The target is a eukaryotic transcription elongation factor 1 homolog.

Target sequence: MGKRKSSRKPQGSKKREPLETQFTCLFCNHPKAVTCKIDTTARIGYLKCKVCGQEWSHDTDALSEPIDVYSLWIDACEEVNKEN

Starting nanobody, numbered sequentially along the chain: QVQLVESGGGLVQPGGSLRLSCAASGSIGRVLVSGWYRQAPGKQRELVAHINLLGITNYADSVKGRFTISRDNAKNTVYLQMNSLKPEDTAVYYCNEQRLAPRPGGGGSYLVEPSWGQGTQVTVSS

Co-folded model of the target and the binder:
Amino acid sequence: MGKRKSSRKPQGSKKREPLETQFTCLFCNHPKAVTCKIDTTARIGYLKCKVCGQEWSHDTDALSEPIDVYSLWIDACEEVNKEN
Amino acid sequence: QVQLVESGGGLVQPGGSLRLSCAASGSIGRVLVSGWYRQAPGKQRELVAHINLLGITNYADSVKGRFTISRDNAKNTVYLQMNSLKPEDTAVYYCNEQRLAPRPGGGGSYLVEPSWGQGTQVTVSS
Repeated sequence: MGKRKSSRKPQGSKKREPLETQFTCLFCNHPKAVTCKIDTTARIGYLKCKVCGQEWSHDTDALSEPIDVYSLWIDACEEVNKEN
Repeated sequence: QVQLVESGGGLVQPGGSLRLSCAASGSIGRVLVSGWYRQAPGKQRELVAHINLLGITNYADSVKGRFTISRDNAKNTVYLQMNSLKPEDTAVYYCNEQRLAPRPGGGGSYLVEPSWGQGTQVTVSS
């Protein structure tokens, strides 16, 4: 049984779109340089840029996806940038 | 769906200048990265410049010092100022954006998939 691509809940599906796990780094601006992953047991998301070495982590919940880790990182970066 | 419309192209002599504009229709999500790309006949589309939401820019080596990317968030528009144009800059220029948007009904985010527009022709010839 496959899962539906919609990502709302597990269910069978014949159509599936890959979830994004690689993203543009905000500090070096290289595309697909940042990888996000989630440790579902620890409920922690991790982020690392393979080009400039940025690393970041944040708590996650059971519904979090790699892109949500990226979204949280974006918010954190924007908040720091406004202080400067 | 976000639509992107490029404008500002034309015919210009070597050494001339043009300013390209890319207007986005819609406001879904936030823009993470805006970019300009170009495609000359018989070649692959190539990156010209990026600017991200922190204002950090990258340029292709072939255009550094001559081209400047900028973004006006109030107008939802990204620009490419092209100075000291050369015949090898002749191409169709396209913009693209990557946006991060909340999922309908909540529960996280998704990347807004870009679609390429028709582009704007830049021709540098005497």

All structures and binding effects described here are computed, not measured.

## Candidate 1: position 58

Problem: What happens when the nanobody's Asn58, in CDR2, changes to Val?

Solution: The replacement is predicted to be harmless. Asn58 packs against the target's Asn29 and hydrogen-bonds to it. Val keeps only the packing, but the nanobody's Asn52 picks up a hydrogen bond to Asn29, which may compensate. With no clear gain, the starting design remains the template on which candidates are built.

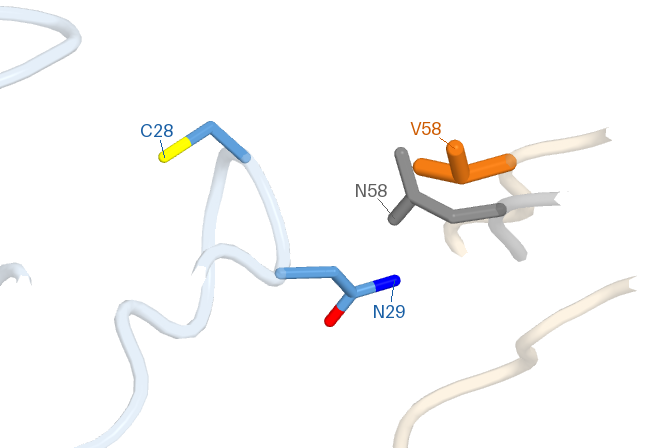
Asn58 to Val beside the target's Cys28 and Asn29, with the old side chain gray, the new one orange and target residues blue. Each close-up shows one of several predicted models, with close polar atoms joined by dashes; only those that persist from model to model count as bonds in the text.

## Candidate 2: position 33

Problem: How does the nanobody take Val33 to Arg in CDR1?

Solution: This is predicted to be harmful. Val33 rests against the target's Thr24, whereas the Arg variant has no reliable binding pose. A long, charged side chain probably fits poorly in a space suited to a compact, nonpolar one. Val33 stays.

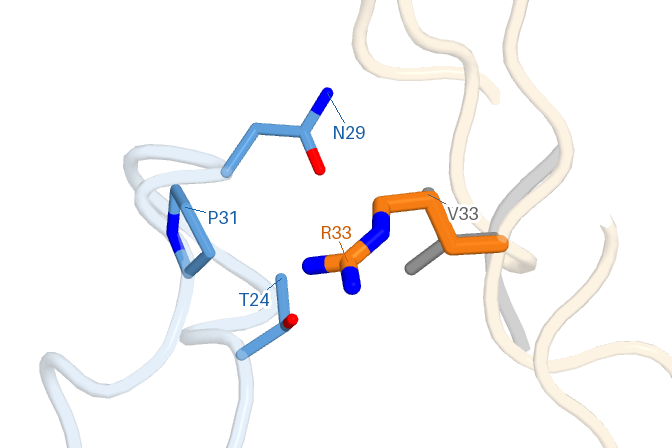
Val33 to Arg, laid onto the earlier design's pose, near the target's Thr24, Asn29 and Pro31.

## Candidate 3: position 56

Problem: What does Ile56 to Val do in CDR2?

Solution: The predicted effect is neutral. Ile56 packs against the target's Phe27. Val, one carbon shorter, gives up that contact while its backbone hydrogen-bonds to the target's Asn29. The exchange seems about even, and the template keeps Ile56.

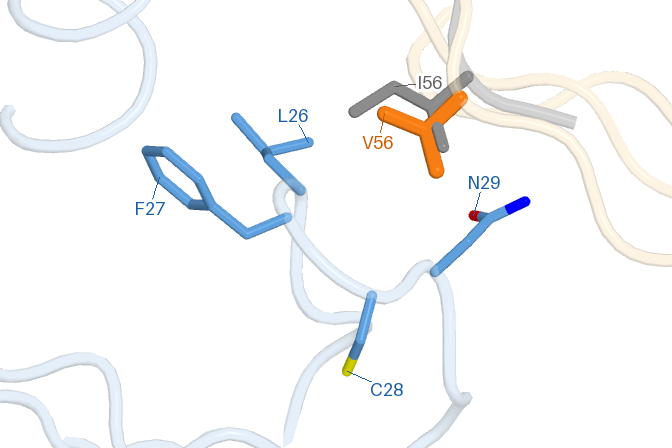
Ile56 to Val with the target's Leu26, Phe27, Cys28 and Asn29.

## Candidate 4: position 100

Problem: In CDR3, what comes of changing Leu100 to Trp?

Solution: Trp is predicted to be harmful. Leu100 lies against Ile67 and Ser71 on a helical stretch of the target. With Trp, the complex cannot be modelled with confidence, perhaps because the broad, rigid ring cannot settle where Leu does. The template is unchanged.

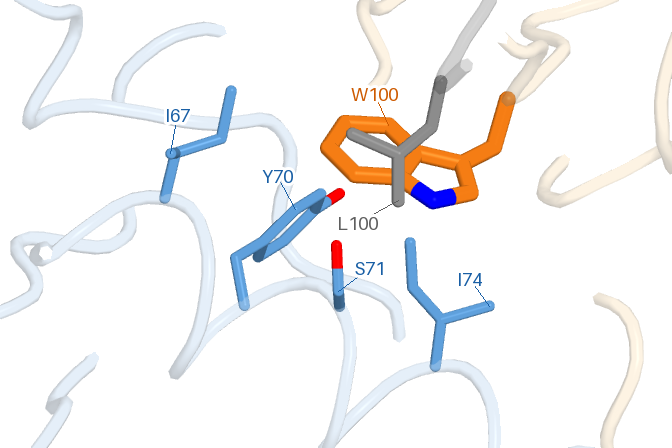
Leu100 to Trp near the target's Ile67, Tyr70, Ser71 and Ile74.

## Candidate 5: position 56

Problem: How does Ile56 to Ser in CDR2 compare with the template?

Solution: It is predicted to be harmful. Where Ile56 leans on the target's Phe27, Ser leaves the nanobody without a dependable pose. Since Val is tolerated, the position may need a branched, nonpolar side chain more than that particular contact. Ile56 is retained.

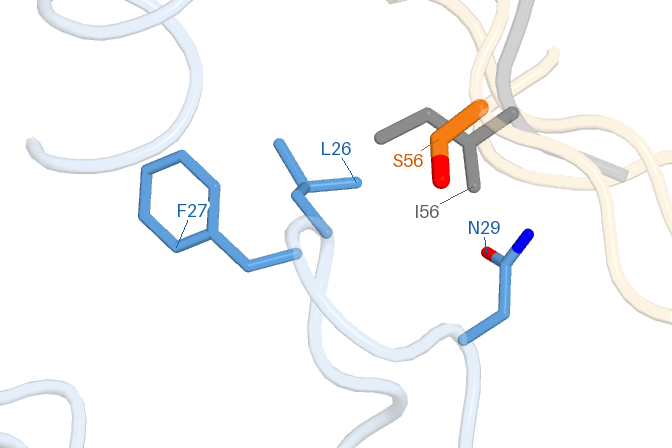
Ile56 to Ser beside the target's Leu26, Phe27 and Asn29.

## Candidate 6: positions 53 and 58

Problem: What follows from two CDR2 replacements, Leu53 to Tyr and Asn58 to Gln?

Solution: Together they are predicted to be harmful. In the template, Leu53 touches the target's Leu26 and Glu78, and Asn58 hydrogen-bonds to its Asn29. The variant's pose is uncertain. Both new side chains are larger and could crowd the interface, but their effects cannot be separated. Neither is kept.

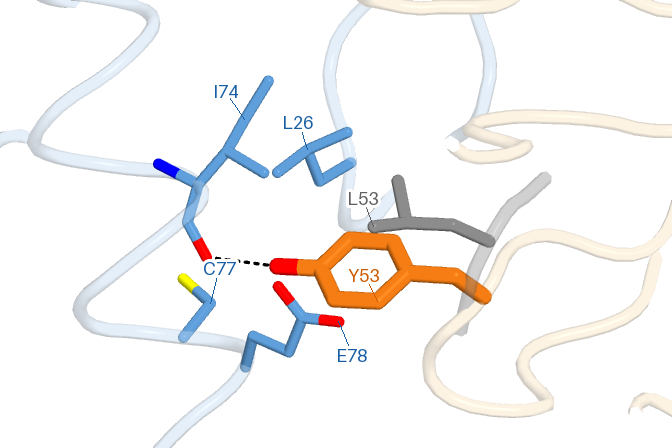
Leu53 to Tyr among the target's Leu26, Ile74, Cys77 and Glu78.

## Candidate 7: positions 107 and 109

Problem: What follows from two CDR3 replacements, Gly107 to Arg and Ser109 to His?

Solution: The pair is predicted to be helpful. Gly107 has no lasting contact, while Arg forms a salt bridge with the target's Asp61 and packs against its Leu63. Arg suits such a spot, having a positive tip on a partly nonpolar stem.

Ser109 hydrogen-bonds through its backbone to the target's Asp68, whereas His packs against Ser71 and hydrogen-bonds there. Either replacement could account for the gain, and both enter the template.

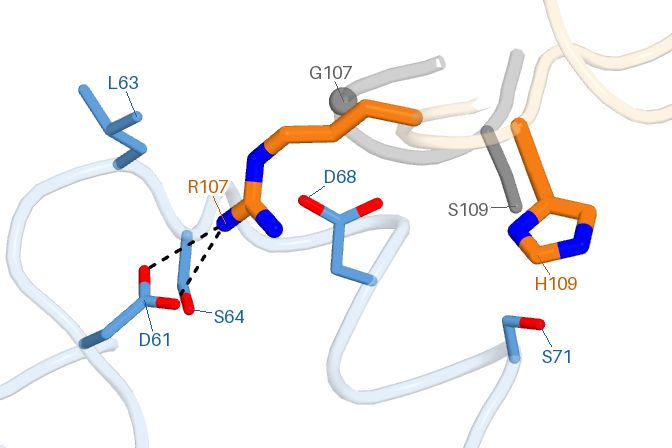
Gly107 to Arg and Ser109 to His with the target's Asp61, Leu63, Ser64, Asp68 and Ser71.

## Candidate 8: position 30

Problem: What is the effect of Arg30 to Asn in CDR1?

Solution: The prediction is that it is harmful. Arg30 packs against the target's Ile74 and forms salt bridges with its Asp75 and Glu78. Short, uncharged Asn holds no steady contact. The nanobody gains packing from His50 to the target's Asn29 and a hydrogen bond from Gln98 to its Thr24, but these apparently fall short of making up the loss. Arg30 stays.

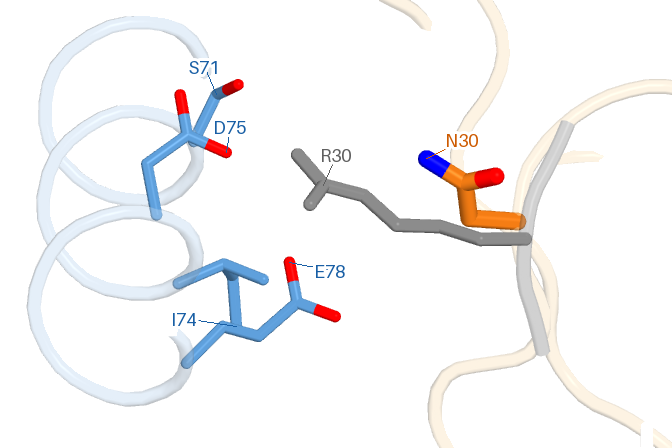
Arg30 to Asn near the target's Ser71, Ile74, Asp75 and Glu78.

## Candidate 9: positions 30 and 58

Problem: How does the nanobody fare with Arg30 to Leu in CDR1 and Asn58 to Gly in CDR2?

Solution: This combination is predicted to be very harmful, and no trustworthy pose emerges. Leu cannot form salt bridges with the target's Asp75 and Glu78, and Gly has no side chain to offer its Asn29. Weakening two separate patches at once may explain the size of the drop, though each one's share is unknown. Both are discarded.

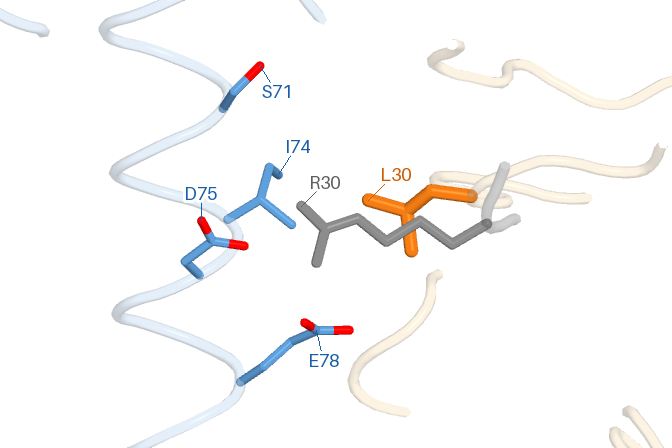
Arg30 to Leu near the target's Ser71, Ile74, Asp75 and Glu78.

## Candidate 10: position 100

Problem: What does Leu100 to Tyr do in CDR3?

Solution: Tyr is predicted to be harmful. It packs against the target's Ile74 instead of Ile67 and Ser71, and the nanobody's Leu53 loses touch with the target's Leu26. Together with the Trp result, this suggests that large aromatic rings here disturb the wider fit. The template keeps Leu100.

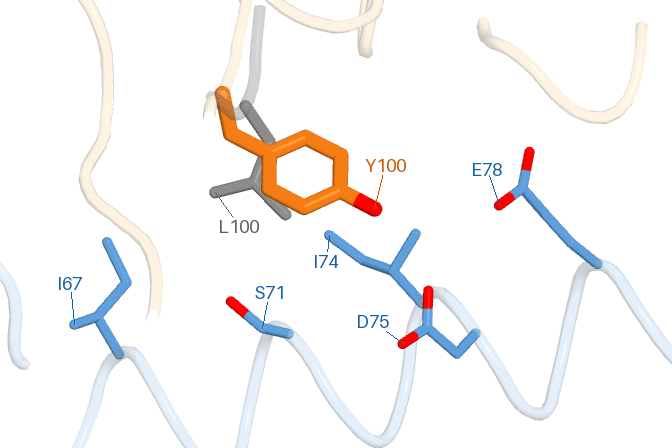
Leu100 to Tyr with the target's Ile67, Ser71, Ile74, Asp75 and Glu78.

## Candidate 11: position 50

Problem: At the start of CDR2, what comes of changing His50 to Tyr?

Solution: This one is predicted to be harmless. His50 only grazes the target's Asn29, and the larger Tyr ring packs against it. The added contact brings no clear advantage, so the template stands.

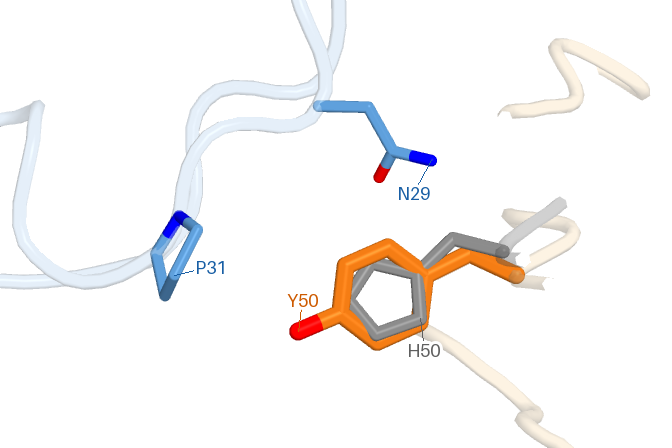
His50 to Tyr beside the target's Asn29 and Pro31.

## Candidate 12: position 111

Problem: How does Leu111 to Gly in CDR3 affect the design?

Solution: It is predicted to be very harmful. Leu111 nestles against the target's Phe23 and Ile67, and with Gly the pose becomes unreliable. Gly removes a hydrophobic side chain and makes the backbone more flexible, so it probably costs both packing and loop order. Leu111 remains.

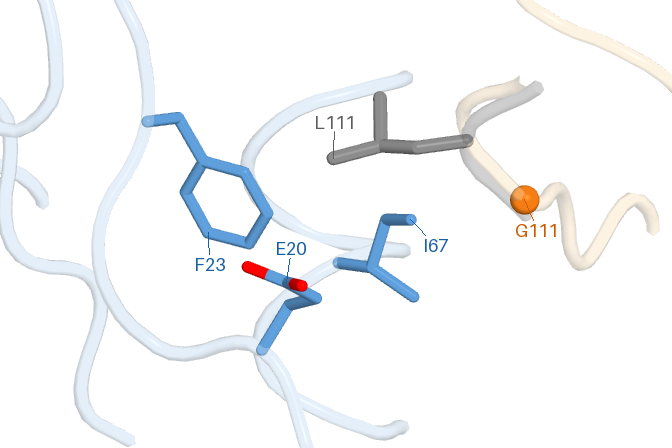
Leu111 to Gly, laid onto the earlier design's pose, near the target's Glu20, Phe23 and Ile67.

## Candidate 13: position 33

Problem: What happens with Val33 to Ile in CDR1?

Solution: Ile is predicted to be helpful. The packing at this position moves from the target's Thr24 to its Asn29. Two hydrogen bonds also appear, from the nanobody's Asn52 to Asn29 and from its Gln98 to Thr24. One extra carbon seems to improve the fit against this target loop without the length or charge of Arg. Ile33 joins the template.

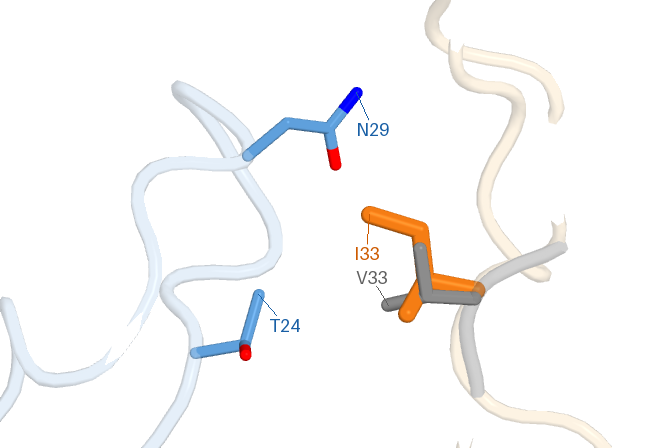
Val33 to Ile with the target's Thr24 and Asn29.

## Candidate 14: position 50

Problem: How does His50 to Leu in CDR2 compare with the template?

Solution: The replacement is predicted to be helpful. Both His and Leu merely brush the target's Asn29, so the contacts do not explain the gain. Leu may sit better within the nanobody itself, though that is a guess. Leu50 is carried forward.

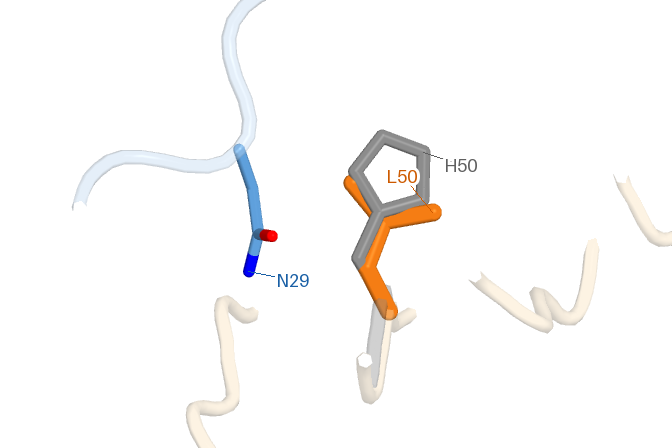
His50 to Leu near the target's Asn29.

## Candidate 15: positions 33 and 107

Problem: What results from Ile33 to Val in CDR1 together with Arg107 to Gly in CDR3?

Solution: Restoring these two starting residues is predicted to be harmful. Position 33 loses its packing on the target's Asn29, and position 107 loses both the salt bridge to Asp61 and the contact with Leu63. Neither smaller residue finds a steady partner. This agrees with the earlier gains but does not isolate Arg107's contribution. Ile33 and Arg107 stay.

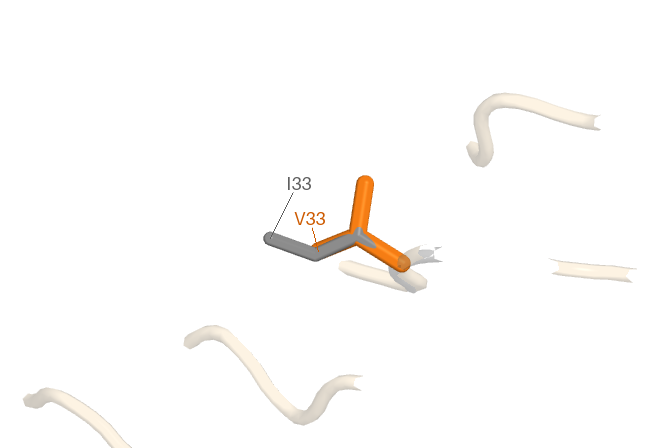
Ile33 to Val, with the old binder laid onto the new pose and no target residue close enough to draw.

## Candidate 16: positions 100 and 109

Problem: Within CDR3, what is the effect of Leu100 to Lys with His109 to Phe?

Solution: The two are predicted to be harmful in combination. Lys100 still packs against the target's Ser71 and adds a hydrogen bond there, but lets go of Ile67. It also forms a salt bridge with the target's Asp75, just as the nanobody's Arg30 loses its own, so the two may compete.

His109 in the current template touches the target's Ile67 and Ser71 and hydrogen-bonds to Asp68. Phe, with no polar ring atoms, keeps only the Ser71 packing. Either replacement could be responsible, and neither is adopted.

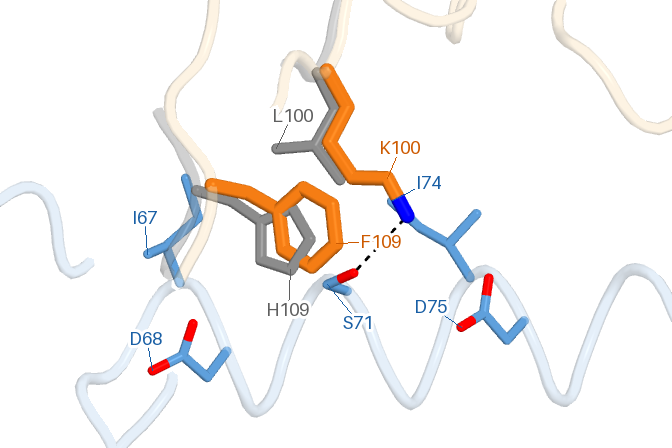
Leu100 to Lys and His109 to Phe with the target's Ile67, Asp68, Ser71, Ile74 and Asp75.

## Candidate 17: positions 54 and 108

Problem: What comes of Leu54 to Ile in CDR2 with Gly108 to Tyr in CDR3?

Solution: The pairing is predicted to be harmful. Leu54 packs against the target's Leu26, Phe27, Cys77 and Asn81, and the differently branched Ile misses Leu26. Gly108 hardly reaches the target's Asp68, while Tyr packs against Asp68 and Leu63 and hydrogen-bonds to Asp61. The lost packing or reduced loop flexibility might outweigh these additions, but the cause is unresolved. The template is unchanged.

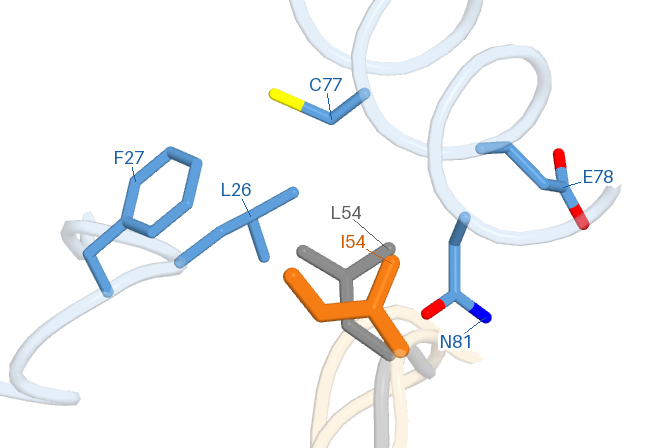
Leu54 to Ile among the target's Leu26, Phe27, Cys77, Glu78 and Asn81.

## The resulting design

The best design is candidate 14, which carries Val33 to Ile, His50 to Leu, Gly107 to Arg and Ser109 to His. It is predicted to be far better than the starting nanobody, and its interface is modelled with confidence.

Final sequence: QVQLVESGGGLVQPGGSLRLSCAASGSIGRVLISGWYRQAPGKQRELVALINLLGITNYADSVKGRFTISRDNAKNTVYLQMNSLKPEDTAVYYCNEQRLAPRPGGRGHYLVEPSWGQGTQVTVSS

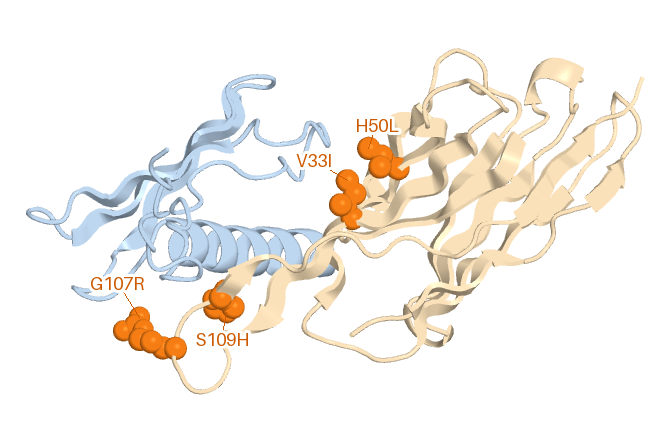
The whole final complex, with the target pale blue, the nanobody pale orange and side chains that differ from the start as orange spheres.

## What this target wants

The predictions favor aliphatic side chains at the heart of the interface. The nanobody's Leu100 covers the target's Ile67 and Ser71, Leu111 meets Phe23, and Leu32 lies against Tyr70 and Ile74. In CDR2, Leu53 and Leu54 share the target's Leu26, while Ile56 rests on Phe27 and can give way to Val.

They also favor positive charges facing the target's acidic residues: Arg30 for Asp75 and Glu78, Arg107 for Asp61, and the unvaried Arg103 for Glu65. His109 supplies both packing and a hydrogen bond to the target's Asp68, although its benefit is seen only alongside Arg107.

Around the target's Asn29, the preferred nanobody residues are Ile33 and Leu50, with hydrogen bonds from Asn52 and Asn58, the latter replaceable by Val. The nanobody's Gln98 adds a hydrogen bond to the target's Thr24.

The predictions argue against large aromatics at 100, Arg at 33, Ser at 56, losing Arg30 and, especially, Gly at 111. They favor additions that preserve the existing packing and salt bridges, since extra contacts alone do not assure a better design.